Mutating a nanobody against a probable nicotinate-nucleotide adenylyltransferase

The target, a probable nicotinate-nucleotide adenylyltransferase from a Deltaproteobacteria bacterium: MHRRSRRGHRVRIGLFGGTFNPVHAAHLRAAEEVRERCSLDRVEFVVSAVPPHKNASGVAPAEHRRHMLELALEDNPAFVVNTSEIERAGRSYSIDTILAAQARTSAAHFTFVLGADAFAEIESWKRFDEIFARCDVAVLSRPGVTIERPPIAVEKAFCYDSDRRVYVHASGNALAFVPITPLMISASDIRQRCADGRSIRYLVPRAVEEYIAAHGLYVGRAAAS

The starting nanobody: QVQLQESGGGLVQAGGSLRLSCATSTHISSDYNMAWFRQAPGKEREFVAVLMGILRPPDYANSVKNRFTISRDNAKNTVYLQMNSLKPEDTAVYYCAARKYGPGVGDEEHYDNWGQGTQVTVSS

Folding the sequences together gives this model.
């Protein structure tokens, strides 16, 4: 199936990478706001096999994280799970995910979406400079809190476009800082609440809450650490 | 409420060029996607080009790609459609449209602010 609409414009797809351990309301709200703000037709939630910058201790198995995403996204036809990173043999890197998505759907326009904390660490990512060369990048930001500039290591490849209020990479792709509603909800707090026997009601979708309980996720000493 | 007014249409020979202008009543922020649509006699209105507010690139219908260029001048509150290498098939009423950001950037049903249109006629 071609990814251009029947009216001739390119399909616009966001790639939103994360551990989703578990997926929670702040992930879902941010994805919806970036989908609207960046005029995306679809957002693909790219679940990681291994957290890129965290100790793997306390991470639920990838198949559980995938299933919780499927439950969380069930009611939004614009949101889908992308399993390419958990299906890939060996280590999985965001640049490889971007290249694979572009190869699968060459007619589509891709935006790589990431949170401000992940963006702060982006210089440690494999071939991170190529990410900016390959697609638009949208950083989920909180106005007045997030430092909104290109990584220092590659800042000379960007020029600021004051009319559009975005940075333009030498490739022609954009780096945009997209303001989102700041929800103080984190996966680590959710995991700690599970370990403590405290409620996670309304921090995650109801189906995700039920899944966590049914499978005993995050209740052991290792999950809390 | 944004009001839009197109201008620059007219009669031109095939192979010629025209530039359409779309003046807006107020400053159009990067929150808005700006588009051109066209309607030939007896046909459905169709997408021509769109300029998104914060991300790249502009997008074009296949029939006009590499011949038409959409741009904006924020200082003048104006969106342009530069039309080169015009063909008789480009004959239509051209409409400027605006909507706040959102999916389906080329889907006319999402646009709630429309100009009255300007006629472009391309003779062979």
């Amino acid at each position: 199936m071609h990814r251009r609409s029947r009216r001739g414009h390119r399909v616009r797809i966001g790639l939103f990478g994360g551990t989703f351990n578990p997926v929670h309301a702040a992930h879902l709200r941010a994805a919806e706001e970036v989908r609207e703000r960046c005029s995306l037709d679809r957002v693909e939630f790219v679940v990681s096999a291994v957290p890129p910058h965290k100790n793997a201790s306390g991470v639920a198995p990838a198949e559980h994280r995938r299933h919780m995403l499927e439950l969380a996204l069930e009611d939004n036809p614009a949101f889908v799970v992308n399993t390419s990173e958990i299906e890939r043999a060996g280590r999985s890197y965001s640049i490889d995910t971007i290249l694979a998505a572009q190869a699968r759907t060459s007619a589509a326009h891709f935006t790589f979406v990431l949170g401000a904390d992940a963006f702060a660490e982006i210089e440690s990512w494999k071939r991170f400079d190529e990410i900016f060369a390959r697609c638009d990048v949208a950083v989920l930001s909180r106005p007045g809190v997030t430092i909104e500039r290109p990584p220092i290591a590659v800042e000379k490849a960007f020029c600021y476009d004051s009319d559009r209020r975005v940075y333009v990479h030498a490739s022609g792709n954009a780096l945009a800082f997209v303001p989102i509603t700041p929800l103080m909800i984190s996966a680590s707090d959710i995991r700690q609440r599970c370990a403590d026997g405290r409620s996670i009601r309304y921090l995650v979708p109801r189906a995700v809450e039920e899944y966590i309980a049914a499978h005993g996720l995050y209740v052991g000493r290792a999950a809390a650490s | 409420q944004v009001q839009l007014q197109e201008s620059g249409g007219g009669l031109v020979q095939a192979g010629g060029s025209l530039r359409l202008s779309c003046a807006t009543s107020t400053h159009i922020s990067s929150d808005y996607n700006m588009a051109w649509f066209r309607q030939a006699p007896g046909k459905e209105r169709e997408f021509v080009a769109v300029l998104m507010g914060i991300l790249r690139p502009p997008d074009y219908a296949n029939s006009v790609k590499n011949r038409f260029t959409i741009s904006r001048d924020n200082a003048k509150n104006t969106v342009y459609l530069q039309m080169n290498s015009l063909k008789p098939e480009d004959t239509a009423v051209y409409y400027c449209a605006a909507r706040k950001y959102g999916p389906g950037v080329g889907d006319e049903e999402h646009y709630d602010n429309w100009g009255q249109g300007t006629q472009v006629t391309v003779s062979s």

The site was rich in arginine. It took in the target's N-terminal stretch (R4 to R12), a helix end and the following loop (E36 to D41), strand residues H109 and D136, and the loop carrying R164. The nanobody approached mainly with CDR2 and CDR3, and its acidic residues D31, D59, D107 and E109 paired with target arginines. Residues are numbered sequentially along each chain, not by an antibody scheme.

All structures and changes in binding described here came from computation, not measurement. Each step was made on, and compared with, the best design so far, called the current lead.

1. S30E decreased predicted affinity sharply. In CDR1, S30 had only grazed target R164, and the glutamate variant could not be placed on the target with confidence. An acid might seem suited to an arginine-rich site, but it did not help here, and no reliable contacts were available to show why.

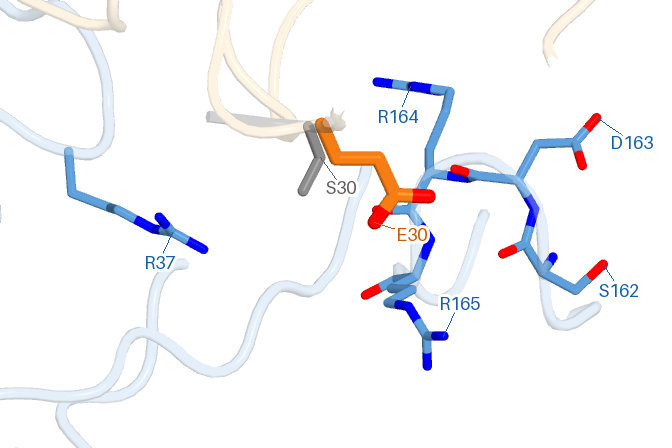
S30E near target R37, D163 and R164, overlaid on the earlier pose, with the old side chain gray, the new one orange and target residues blue. These views use one predicted model apiece and draw its polar contacts as dashes; the text follows the consensus of the predictions, so the two can differ.

2. G106V was computed to be strongly unfavorable. This CDR3 glycine had sat at the edge of contact with target R7 and H9, and with valine there was no dependable binding pose. Glycine allows backbone angles that branched residues resist, which may have mattered in this loop.

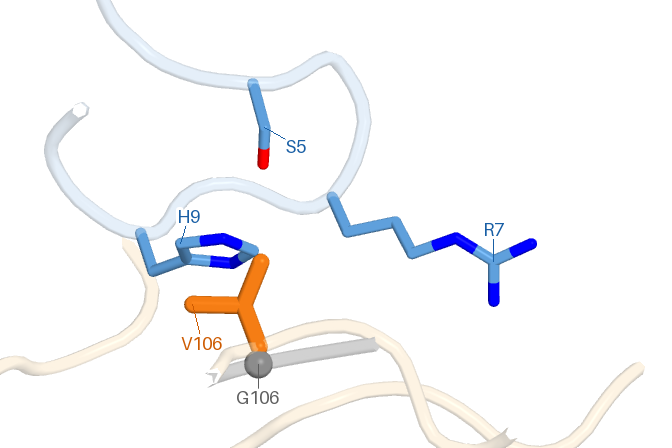
G106V beside target S5, R7 and H9, overlaid on the earlier pose.

3. With D31N/P103F, predicted affinity fell steeply. D31 in CDR1 had formed a salt bridge with target R37, while P103 in CDR3 lay loosely against target R35 and S39 to D41. The variant's placement was uncertain. Either the lost charge or the bulky ring replacing proline could have been responsible.

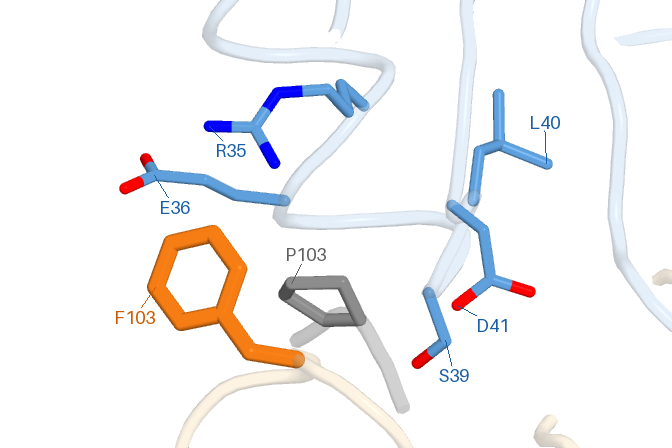
P103F near target R35, S39 and D41, overlaid on the earlier pose.

4. R56S increased predicted affinity and became the current lead. R56 in CDR2 had hydrogen-bonded to target H109 and G172, but it also held a positive charge against target R164. Serine removed that pairing and made hydrogen bonds to target R12, H109 and D136, with backbone bonds to D136 and R164. A small, neutral, polar residue probably suited these positive surroundings better.

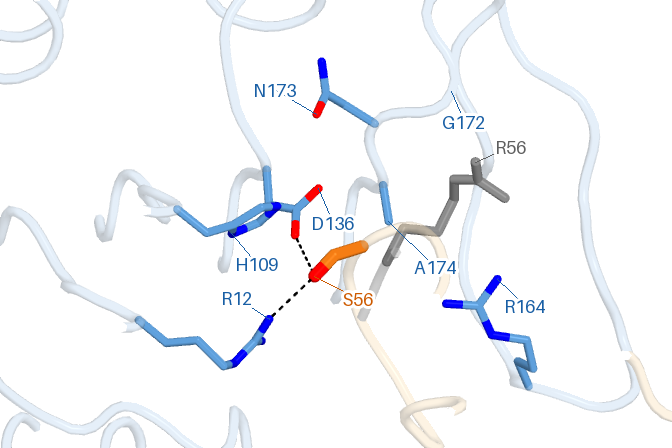
R56S among target R12, H109, D136 and R164.

5. D59N brought a large decrease in predicted affinity. D59 in CDR2 had rested against target H9 and R10 and hydrogen-bonded to the R10 backbone, whereas asparagine only brushed H9. The nanobody shifted, gaining contacts at target R37 to S39 but losing the packing of its F47 on target H9 and its M52 on target R12. Because the two side chains are alike in shape, the charge was the likely difference.

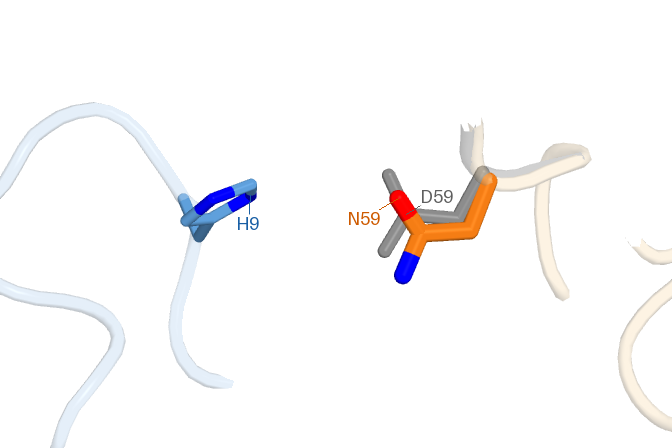
D59N near target H9, with the old nanobody overlaid on the new pose.

6. D59L, too, was computed to be highly unfavorable, and it yielded no trustworthy pose. Leucine offered neither a negative charge nor a side-chain partner for the target's R10 backbone. Hydrophobic bulk appeared to be a poor substitute in this polar spot.

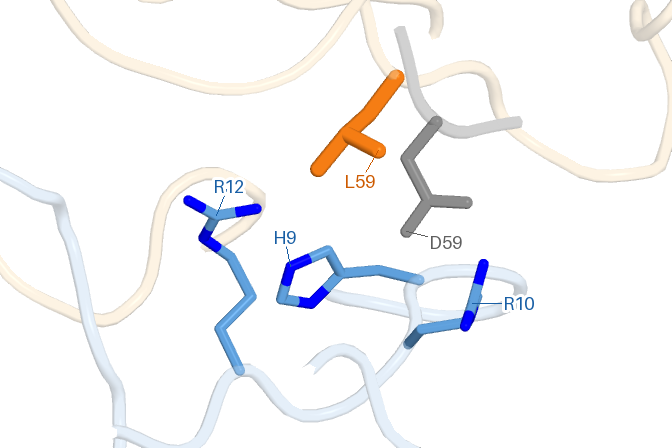
D59L beside target H9, R10 and R12.

7. P57T was computed to be favorable and joined R56S in the current lead. The CDR2 proline had lain against target G172; threonine instead packed on target H109 and hydrogen-bonded to D136. The nanobody's S56 gave up its bonds to D136 and found the target's G172 backbone, while its N62 reached target R4. Threonine may have helped by combining a hydroxyl with a small packing surface.

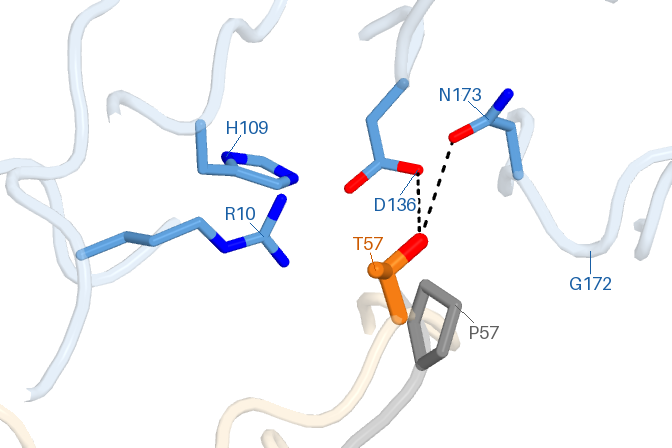
P57T among target H109, D136 and G172.

8. Predicted affinity decreased with G106Y. The glycine backbone had by now formed a hydrogen bond to target H9. Tyrosine packed on target R10 and R12 instead, but the pose moved, breaking the salt bridge from nanobody D31 to target R37 and the contact of F47 with target H9. Together with G106V, this suggested that the position poorly accommodated larger residues.

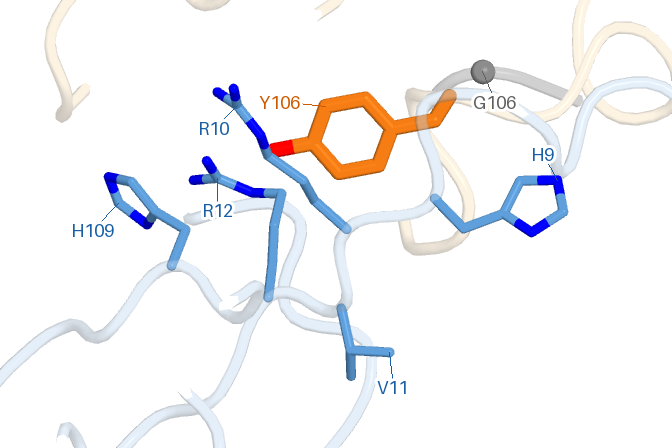
G106Y near target H9, R10 and R12.

9. I54L left predicted affinity essentially unchanged and was not kept. Leucine preserved this CDR2 residue's packing on target R37 and A176 and added V166. Elsewhere, backbone bonds from nanobody L55 to target R164 and from G106 to target H9 disappeared, so gains and losses may have cancelled.

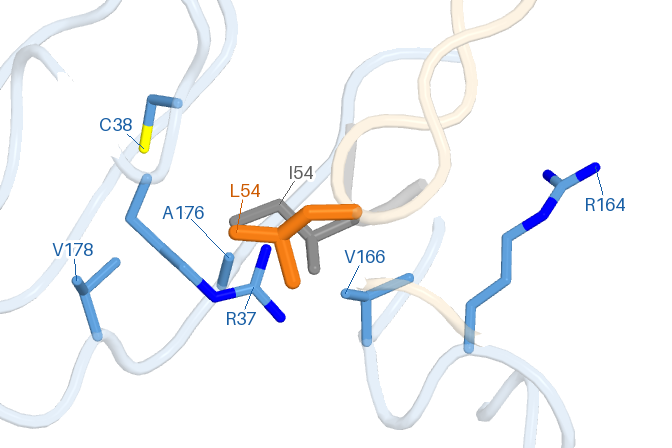
I54L among target R37, V166 and A176.

10. M52A/I54V raised predicted affinity, and both mutations entered the current lead. Alanine still packed on target R12, though methionine's backbone bond to target R164 was gone. Valine left target A176, packed on R37 and C38, and made a backbone-to-backbone hydrogen bond with R37. The neighboring L55 gained packing on target A174, L175 and A176. Smaller side chains may have let CDR2 settle more closely, but neither mutation was tested alone.

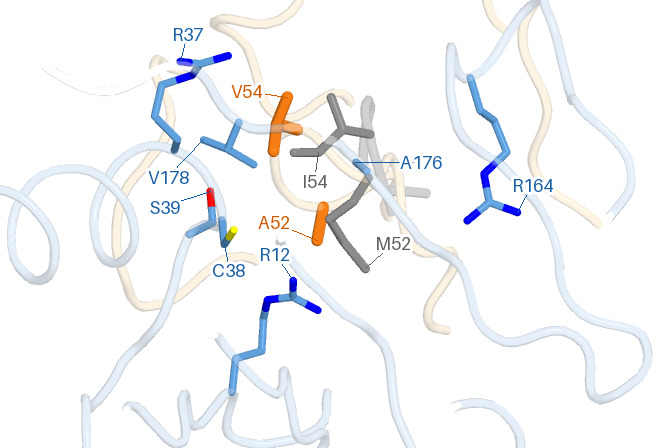
M52A/I54V near target R12, R37, C38 and A176.

11. G53S/D107T was computed to be about neutral, so the current lead stood. In CDR2, serine turned a marginal contact into hydrogen bonds with target S39 and the R37 backbone. In CDR3, threonine gave up the salt bridge to target R7. Nanobody V54 also lost its backbone bond to target R37. The two mutations may have offset each other, or each may have mattered little.

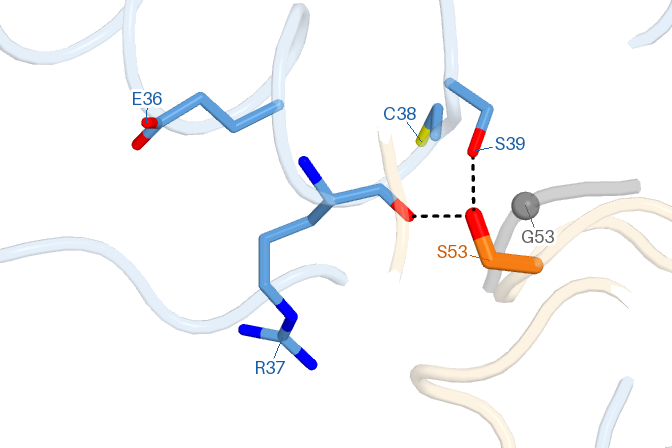
G53S beside target R37, C38 and S39.

12. For L55P, predicted affinity decreased. Proline kept the packing on target D136 and A174 and the backbone bond to R164, but exchanged L175 and A176 for V166. Nanobody A52 also came away from target R12, and D59 lost its salt bridge to target R4. Leucine's reach probably served this strand surface better than a short, rigid ring.

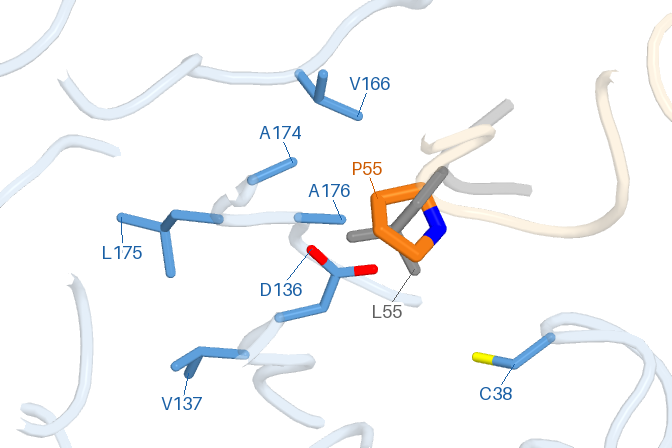
L55P against target D136, V166 and A174 to A176.

13. D59Y was computed to be very unfavorable. In the current lead, D59 formed salt bridges with target R4 and R10 in addition to its packing and its bond to the R10 backbone. Tyrosine packed on target R10, R12 and H109 and hydrogen-bonded to R12 and H109. These new contacts apparently could not replace what the carboxylate supplied.

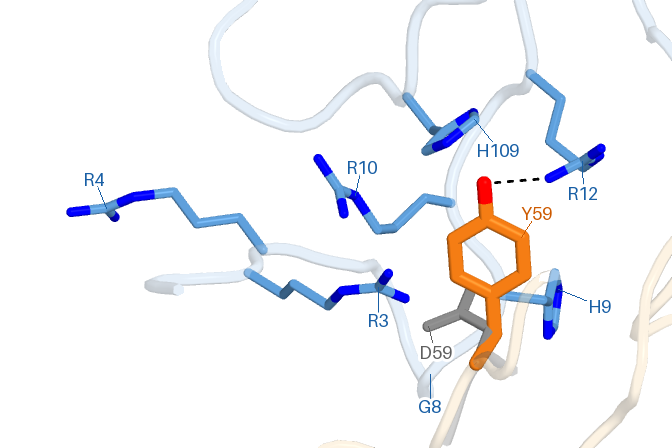
D59Y among target R4, R10, R12 and H109.

14. S56Y/T57A lowered predicted affinity. Tyrosine made the same contacts with target R164 as serine, while alanine lost threonine's packing on target H109 and its hydrogen bond to D136. Nanobody L55 also slipped off target L175. The contacts pointed toward position 57, although a cost from the tyrosine could not be excluded.

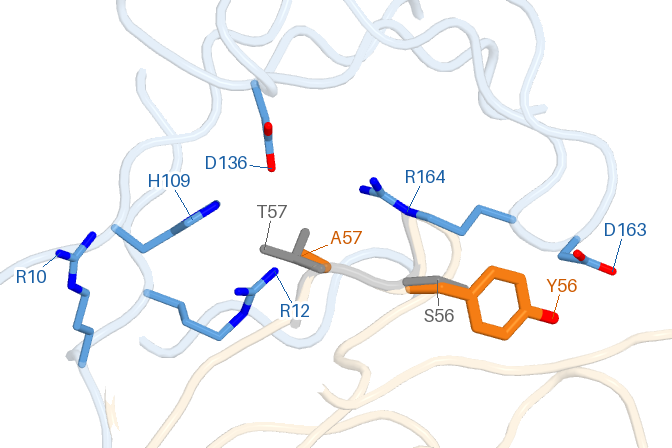
S56Y/T57A near target H109, D136 and R164.

15. D59N, repeated on the newer lead, again decreased predicted affinity, though less severely. Asparagine kept the hydrogen bond to the target's R10 backbone but lost the salt bridges to R4 and R10 and the packing on H9 and R10. Nanobody V105 also parted from target H9. Every replacement tried here removed the negative charge and was unfavorable, supporting a role for that charge.

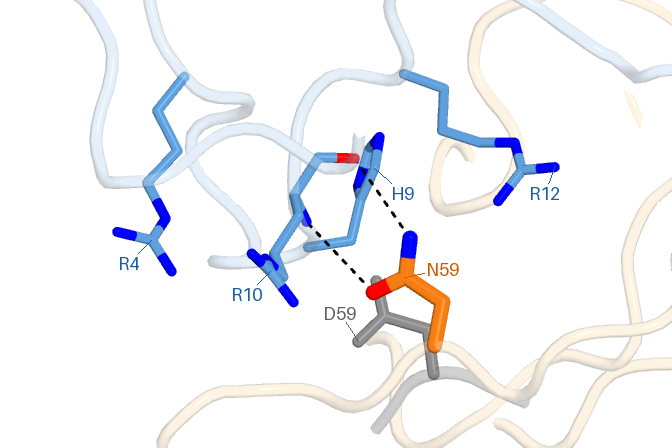
D59N near target R4, H9 and R10.

16. G53L caused a large drop in predicted affinity. Glycine had lain lightly against target R37 to S39, whereas leucine merely skimmed target R164. Nanobody A52 lost target R12, V54 lost its backbone bond to R37, and L55 traded L175 for C38. Since serine had been tolerated alongside D107T, leucine was probably too bulky for this turn.

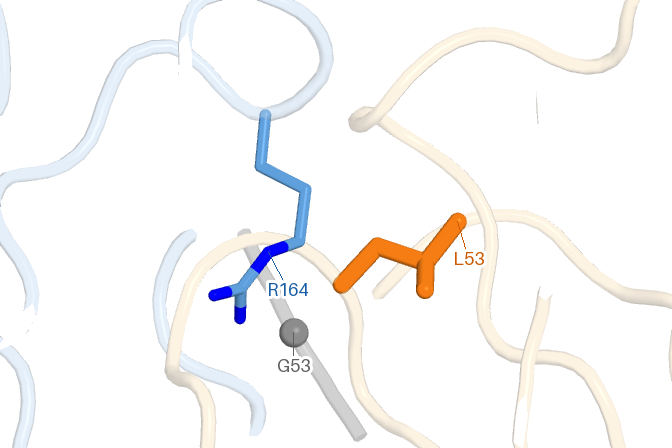
G53L near target R164, with the old nanobody overlaid on the new pose.

The best design was the lead from step 10, carrying M52A/I54V/R56S/P57T, all in CDR2. Its predicted affinity was far higher than that of the starting nanobody, and its interface was modelled with confidence.

The final sequence: QVQLQESGGGLVQAGGSLRLSCATSTHISSDYNMAWFRQAPGKEREFVAVLAGVLSTPDYANSVKNRFTISRDNAKNTVYLQMNSLKPEDTAVYYCAARKYGPGVGDEEHYDNWGQGTQVTVSS

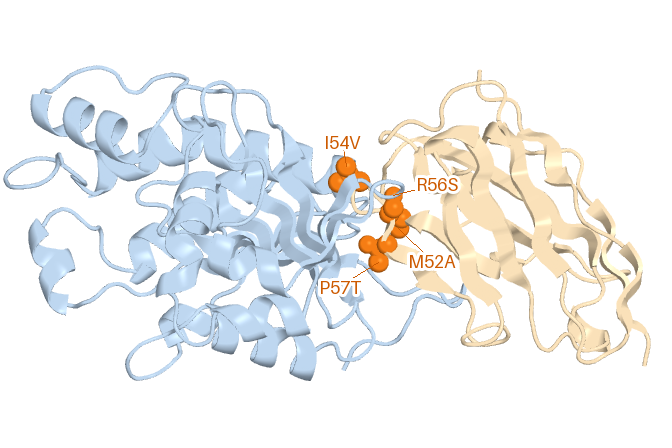
The whole final complex, with the target pale blue, the nanobody pale orange and the side chains that differ from the start as orange spheres.

For this target, the predictions favored a compact CDR2 with an acidic anchor. The clearest preference was for aspartate at nanobody position 59, facing target R4 and R10. Leucine at 55 covered target A174 to A176, serine at 56 sat against target R164, and threonine at 57 met target H109 and D136. Alanine at 52 and valine at 54 were favored as a pair, against target R12 and R37 to C38. In CDR3, backbone hydrogen bonds reached target H9, S39 and D41, and D107 and E109 paired with target R7, although the need for D107 remained unsettled.

The predictions argued against a positive charge at 56, proline at 55 or 57, a neutral residue at 59, and bulky replacements for the glycines at 53 and 106. Nor did they favor adding acid indiscriminately, as S30E showed. New contacts were often not enough when the existing fit of the loops was disturbed.